Student: The target is a bacterial 4'-phosphopantetheinyl transferase superfamily protein.

Target sequence: MNYPRLVVLRDEDPVHLRQRTRNLPGRGHQSRSYADPLSVAAWWTSAVGVDVVRPVNDDHFSLEQRSFRDVMLSPLDLEALTRTPDISAWDIWSSKEAAAKAMGNPLSYIPHQHFSPALWPNGEFGKWRVSRIDNLPDDYLGWVVFELSAHLGA

Starting minibinder: NKKIRKLKSKLRILRRFIRALQRHIDYLEEELKERKKKGNDEEDREEAKRIEFLLNIVKKKLKKLKFQYAELKKEYNKLKKDDDDDDD

Backbone model:
Amino acid sequence: MNYPRLVVLRDEDPVHLRQRTRNLPGRGHQSRSYADPLSVAAWWTSAVGVDVVRPVNDDHFSLEQRSFRDVMLSPLDLEALTRTPDISAWDIWSSKEAAAKAMGNPLSYIPHQHFSPALWPNGEFGKWRVSRIDNLPDDYLGWVVFELSAHLGA
Amino acid sequence: NKKIRKLKSKLRILRRFIRALQRHIDYLEEELKERKKKGNDEEDREEAKRIEFLLNIVKKKLKKLKFQYAELKKEYNKLKKDDDDDDD
């Protein structure tokens, strides 16, 4: 009721992983995300978005990631990274991907006034809540964004 | 082999980044259309110019990422072809 239902699956066959994830039973709005061999699916009574990523850090990809950070992260995001030692640029990006899915638009690149996980770790942004997904394997991270629905209806 | 797996992982993440930028572009283009439709007040014109500036930046970065993806894909295909000769 107060938090989306989450299911995490693992399958070394990417096609089978996606088939199994799509076939999961659930009620309400659904969002799915894949970082092979892992998937996460979320269900919520209103809008929801989920993202999972397996960060990669090697010499070539670190340089490419830094270039991407310069483009995809706002000054507000960069300040949040300085003040919040428990998060990484991957966390900020993943939470923005989840937000874009929940909101139905790609807010992740609107840099200056905006949604930042600095409202973290269980921040609210207007009618939206942003939360880290717990209990993922060590080399994965994930985020869920969902609409705070005041009432389920009569 | 390890090099092939590493390239496959990089290609997968680059594809995600490319898709994210494309979605951002799609959003900005829709916002631009809506601002132009709403009329001619100064706030809408200023926001439209800001969106056009952002679109230019994002499109340039997308082009760079697509180039990087294509180069890594070529390398991956070369290595996979050599490996496939021993597979099955």

All structures and binding outcomes here are computed predictions, not measurements.

Is binding gained or reduced with Lys6Tyr, Arg16Lys and Phe17Tyr in the binder's first helix?

Tutor: Reduced, by prediction. Neither version is placed reliably on the target, so contacts cannot explain why. The start remains the working design.

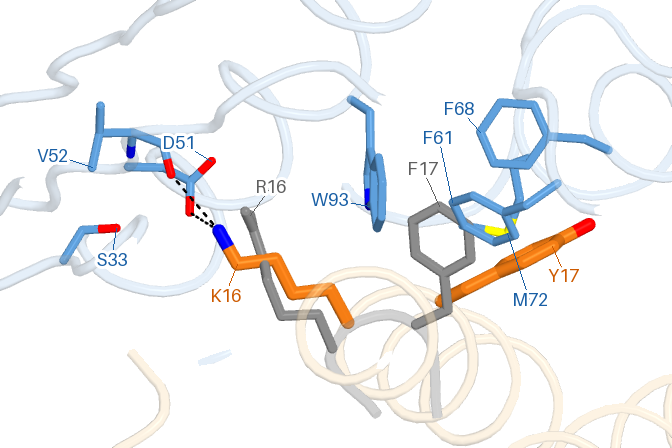
Arg16Lys and Phe17Tyr, with old side chains gray, new ones orange and target residues, including Asp51, Phe68 and Trp93, blue. Each close-up shows one of several predicted models, with close polar atoms joined by dashes; the discussion ignores those that don't recur across predictions.

Student: Do Phe17Met, Lys60Glu and Lys61Leu make it bind better?

Tutor: Yes, predicted binding goes up, and all three are kept. A credible pose emerges, with binder Met17 against target Gln65, Phe68 and Trp93. On the binder's second helix, Leu61 meets target Ser67, Phe68 and Val71, while Glu60 has no lasting partner. The two new hydrophobic side chains plausibly help by flanking target Phe68, though neither is tested alone.

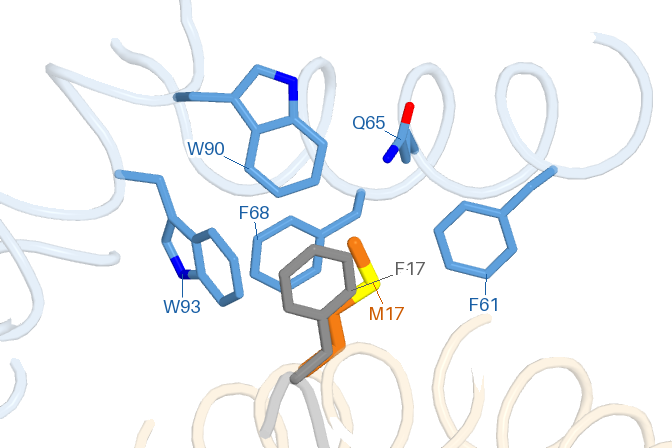
Phe17Met beside target Gln65, Phe68 and Trp93.

Student: Are Ala20Glu and Leu54Phe harmful or helpful?

Tutor: Very harmful, the prediction suggests, so both are dropped. Binder Ala20 sits against target Phe68 and Tyr109, whereas binder Leu54, on the second helix, has no regular contact. The variant has no dependable pose. A larger, charged side chain may fit poorly between those rings, but the new phenylalanine could also matter.

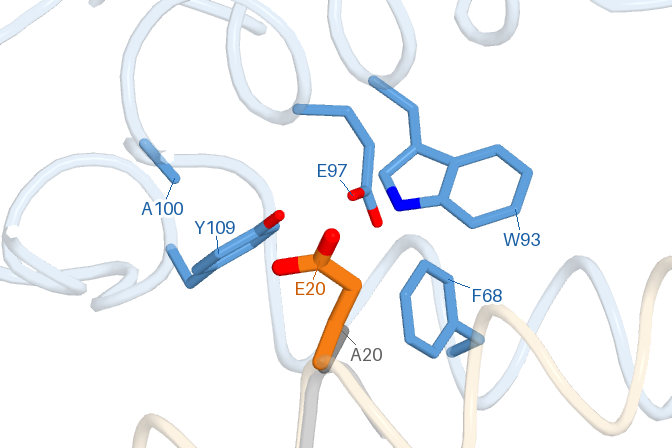
Ala20Glu overlaid on the earlier design's pose, near target Phe68, Glu97 and Tyr109.

Student: Is it a worse binder than the working design after Lys10Leu, Leu28Phe and Leu65Arg?

Tutor: Yes, it is expected to bind far worse, and its placement becomes uncertain. Binder Lys10, on the first helix, lies along target Val56 and Phe61 and forms a salt bridge with Asp58, which leucine cannot do. Binder Leu65 also touches target Glu64, while binder Leu28 has no steady partner, so the bridge is only one suspect.

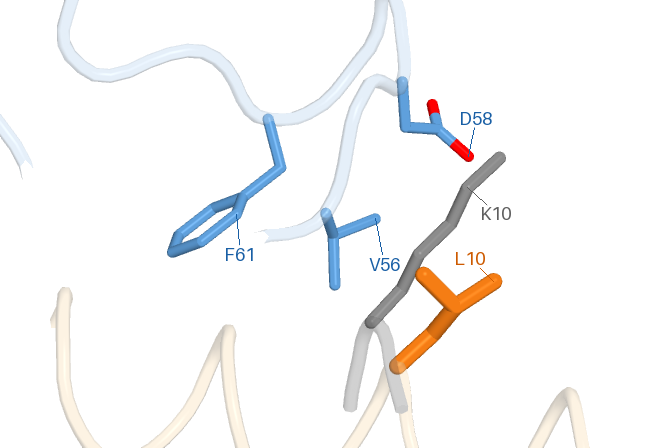
Lys10Leu with target Val56, Asp58 and Phe61.

Student: Do we gain or lose binding with Lys10Asp and Tyr27Ile?

Tutor: We lose a great deal in the model, along with any reliable pose. Aspartate would probably repel target Asp58. Isoleucine also removes the binder's Tyr27 ring, further along the first helix, which rests on target Pro106 and Ile110.

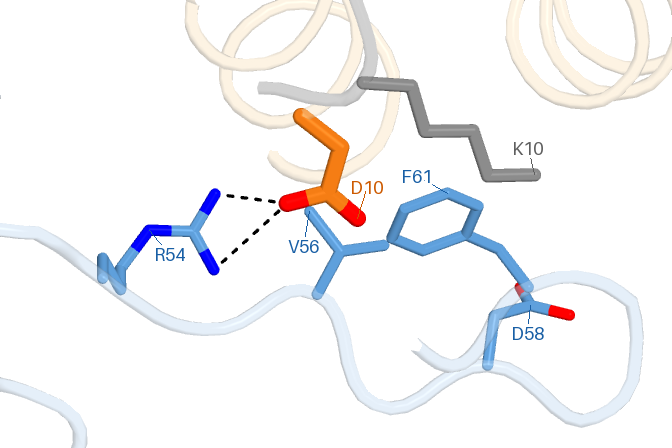
Lys10Asp near target Arg54, Val56, Asp58 and Phe61.

Student: Does binding improve with Lys6Arg, Leu14Val and His24Ser?

Tutor: No, it is predicted to weaken. Binder position 6 stays unengaged, and Val14 keeps leucine's contact with target Phe61. Binder His24 leans on target Met72, but the smaller serine only grazes target Pro106 and Tyr109. Binder Ala20 also leaves target Phe68. Lost packing may outweigh a new salt bridge from binder Arg16 to target Glu97.

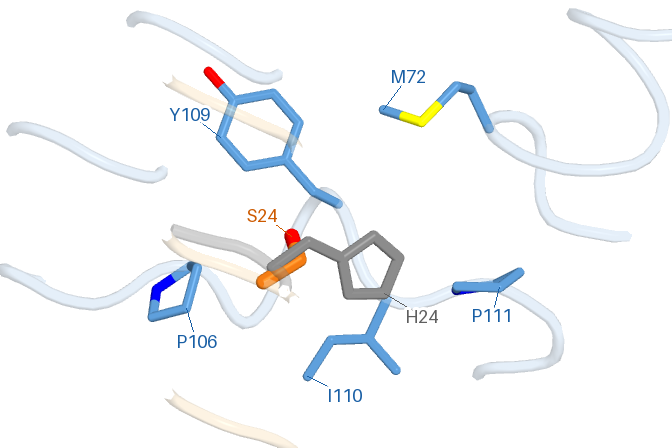
His24Ser among target Met72, Pro106 and Tyr109.

Student: Do Ser9Asn and Arg12His hurt or help?

Tutor: They help, going by the prediction, and both join the working design. On the binder's first helix, Ser9 only brushes target Val56, whereas Asn9 lies against target Arg54 and hydrogen-bonds to its backbone. Binder Arg12 puts a positive charge near target Arg18, while histidine instead hydrogen-bonds to the backbone of target Tyr34. Added bonds and reduced repulsion could both contribute. Elsewhere, binder Arg23 replaces Tyr27 against target Pro106, and binder Ile13 leaves target Val56.

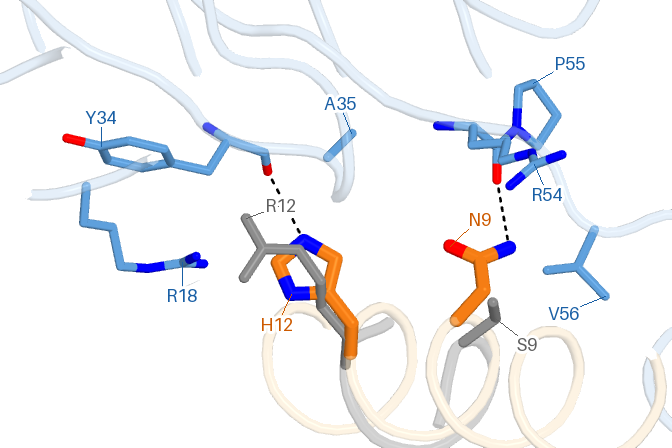
Arg12His and Ser9Asn with target Arg18, Tyr34 and Arg54.

Student: Is binding worse after Leu21His and Tyr27Lys?

Tutor: Yes, much worse as modelled. Binder Leu21 covers target Phe68 and Met72, while histidine meets Val71 instead. Binder Tyr27 rests on target Tyr109, whereas lysine scarcely reaches target Ser108. Binder residues 17, 20 and 24 lose contacts too, suggesting that these polar replacements unsettle the first helix's hydrophobic face.

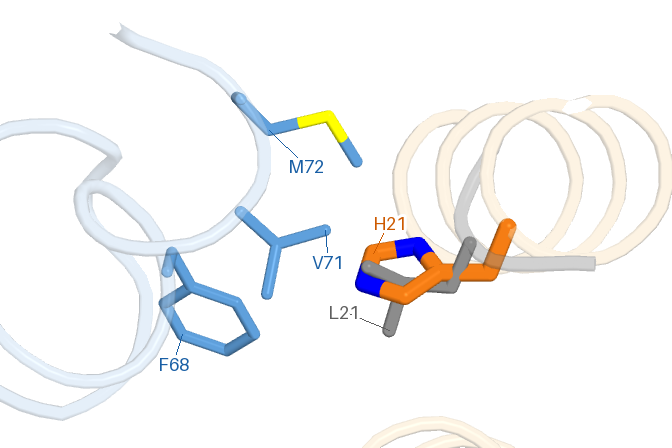
Leu21His beside target Phe68, Val71 and Met72.

Student: Is binding gained or reduced with Lys10Gly and Leu14Ile?

Tutor: Sharply reduced, by prediction. Glycine gives up lysine's contacts with target Val56 and Asp58 and only skims Phe61. Binder residues 13 and 14 both lose their hold on that ring. Glycine may also loosen the helix, but the two changes cannot be separated.

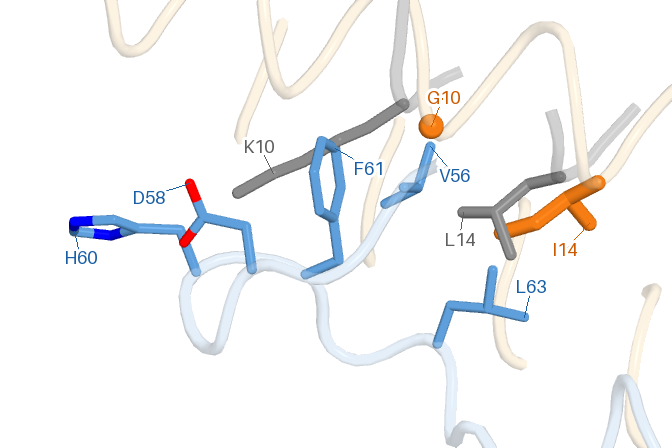
Lys10Gly and Leu14Ile near target Val56, Asp58 and Phe61.

Student: Do Met17Ile, Tyr27Thr and Lys64Gln make it bind better?

Tutor: No, computed binding falls steeply. Binder Ile17 keeps target Phe68 and Trp93 but exchanges Gln65 for Phe61. Binder position 27 moves from target Tyr109 to Leu107, and binder position 64 loses a faint touch on target Glu64. Binder residues 20, 21 and 24 also lose packing with target Phe68 or Met72. Perhaps branched isoleucine fits less well than flexible methionine, though it is not the only change.

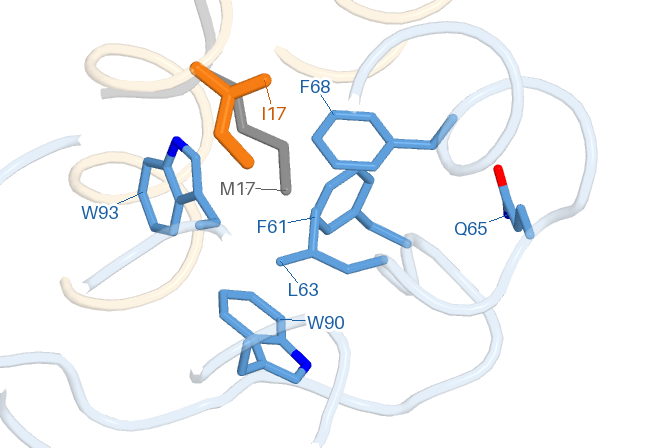
Met17Ile among target Phe61, Gln65, Phe68 and Trp93.

Student: Are Lys8Arg and Ile57Val harmful or helpful?

Tutor: Neither, apparently: predicted binding is about the same, so the working design stays. Binder Lys8 hardly reaches target Pro14 and Asp36, while arginine packs against the first and forms a salt bridge with the second. Either residue at binder position 57 just grazes target Val71. The contacts don't explain why the bridge brings no gain.

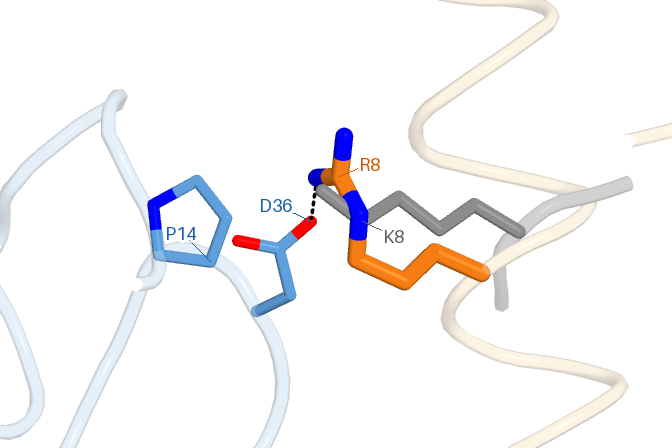
Lys8Arg with target Pro14 and Asp36.

Student: Is it a worse binder after Lys10Asp, Ala20Val and Tyr27Leu?

Tutor: Yes, far worse in the prediction, with no trustworthy pose. An acid again replaces the lysine paired with target Asp58. Valine adds bulk where alanine meets target Phe68, and leucine removes the ring against target Tyr109. Any of these could contribute.

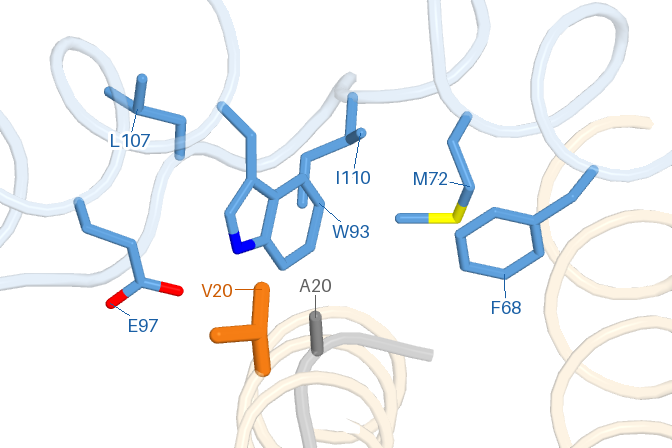
Ala20Val near target Phe68, Trp93 and Glu97.

Student: Does binding rise or fall with Lys10Glu, Leu14Met and Arg23Ser?

Tutor: Modelled binding falls heavily, and the binder's position is unresolved. The changes remove two salt bridges, binder Lys10 to target Asp58 and binder Arg23 to target Glu97, and replace the leucine against target Phe61. A poorer charge match is a likely cause.

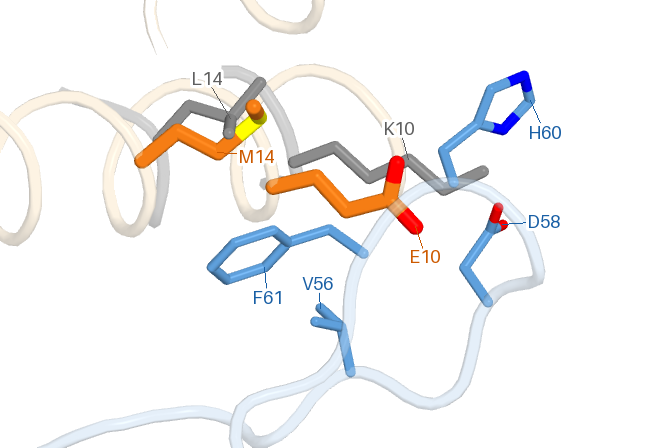
Lys10Glu and Leu14Met beside target Asp58 and Phe61.

Student: Do Lys8His and Arg23Asp strengthen binding?

Tutor: No, it is expected to bind worse. Binder His8 fits more closely than lysine against target Pro14 and Asp36, hydrogen-bonding to the latter, which also gains a salt bridge from binder Arg5. However, binder Asp23 keeps target Pro106 without the bridge to Glu97, and binder Asn9 loses its bond to target Arg54. Those losses may outweigh the gains.

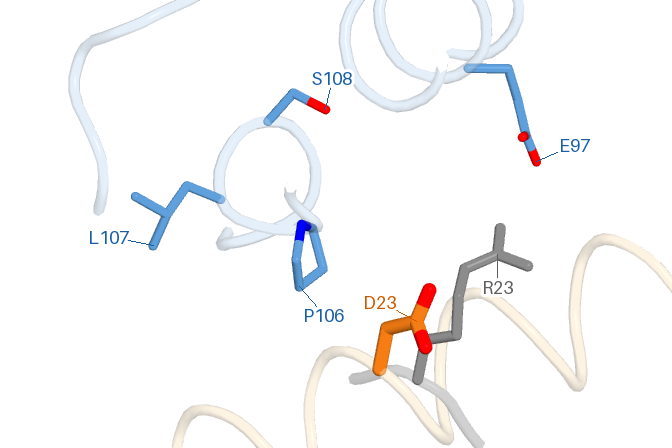
Arg23Asp with target Glu97 and Pro106.

Student: Do Ile57Val and Lys64Glu hurt or help?

Tutor: They hurt, the model suggests. On the second helix, valine loses isoleucine's light touch on target Val71, and the binder's new glutamate puts a negative charge near the target's own Glu64, which lysine brushes. Since Ile57Val appears in an earlier neutral round, repulsion is the likelier explanation.

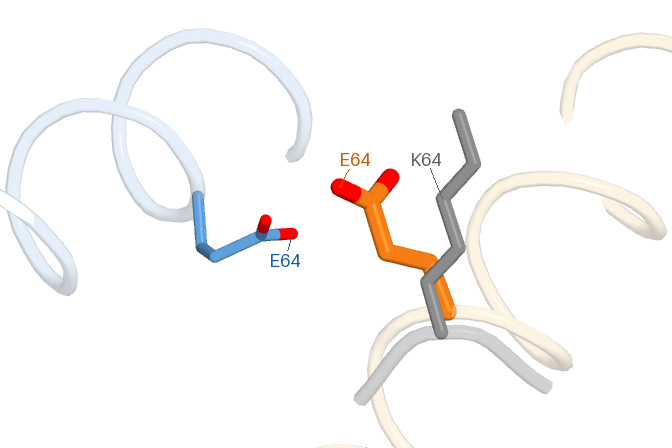
Binder Lys64Glu beside target Glu64.

Student: Is binding worse than the working design's after Lys10His, Ile13Val and Leu21Asp?

Tutor: Yes, predicted binding is worse. Binder His10 contacts target Val56 and Phe61, with a hydrogen bond replacing the salt bridge to Asp58. Binder Val13 keeps target Trp90 but trades Phe61 for Val56. Binder Asp21 only skims target Val71 and Met72, and binder residues 17 and 20 lose contacts too. A charge probably suits leucine's hydrophobic patch poorly.

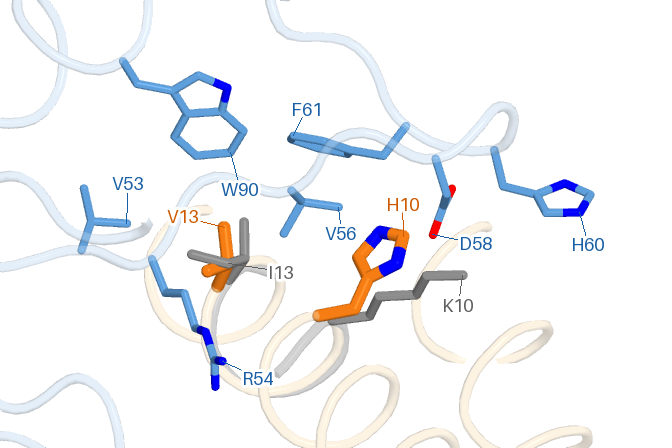
Ile13Val and Lys10His among target Val56, Asp58, Phe61 and Trp90.

Student: Is binding gained or reduced with His24Val and Asp44Asn?

Tutor: Gained, by prediction, and both are kept. Binder His24 contacts target Met72 and Pro111, whereas valine settles against target Tyr109 and Ile110. Binder Ala20 shifts from target Phe68 to Trp93, and binder Tyr27 regains target Pro106. In exchange, binder Arg16 leaves target Trp93, and binder Arg23 loses its bridge to target Glu97. Binder position 44, on the second helix, has no steady contact either way, so valine's hydrophobic fit is the likelier cause, though it is not isolated.

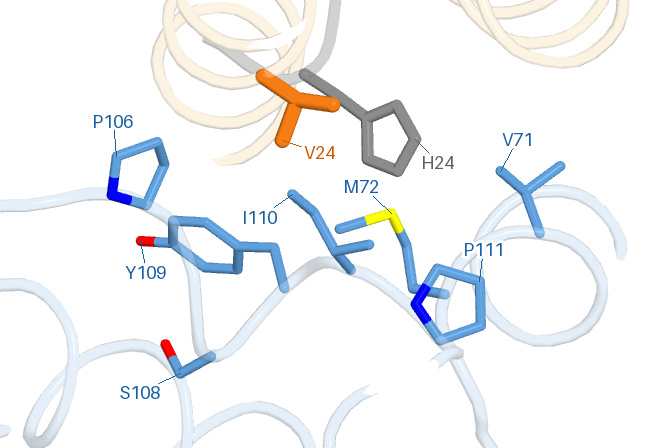
His24Val near target Met72, Tyr109, Ile110 and Pro111.

Student: Which design is best overall?

Tutor: This one, predicted to bind far better than the start, with a confidently modelled interface. It carries Ser9Asn, Arg12His, Phe17Met, His24Val, Asp44Asn, Lys60Glu and Lys61Leu.

Final sequence: NKKIRKLKNKLHILRRMIRALQRVIDYLEEELKERKKKGNDEENREEAKRIEFLLNIVKELLKKLKFQYAELKKEYNKLKKDDDDDDD

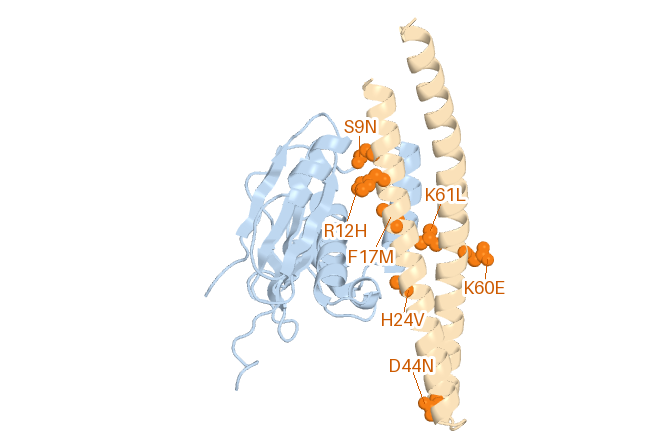
The whole final complex, with the target pale blue, the binder pale orange and side chains that differ from the start as orange spheres.

Student: What does this target want from a binder?

Tutor: The predictions favor a hydrophobic stripe along the binder's first helix. Binder Ile13 and Leu14 cover target Phe61, flexible Met17 reaches target Phe68, Trp90 and Trp93, and Leu21 meets target Phe68 and Met72. The binder's small Ala20, nonpolar Val24 and aromatic Tyr27 extend the stripe to the target's Pro106 to Ile110 stretch. From the second helix, Leu61 adds packing on target Phe68 and Val71.

They also favor matched polar partners around that stripe, especially binder Lys10 with target Asp58. Binder Arg16 pairs with target Asp51 and Glu97, binder Lys8 pairs with target Asp36, and binder Asn9 and His12 hydrogen-bond to the target's backbone.

They disfavor acids at binder positions 10, 23 and 64, larger residues at 20, and polar ones at 21. Because every round combines changes, these preferences remain inferences.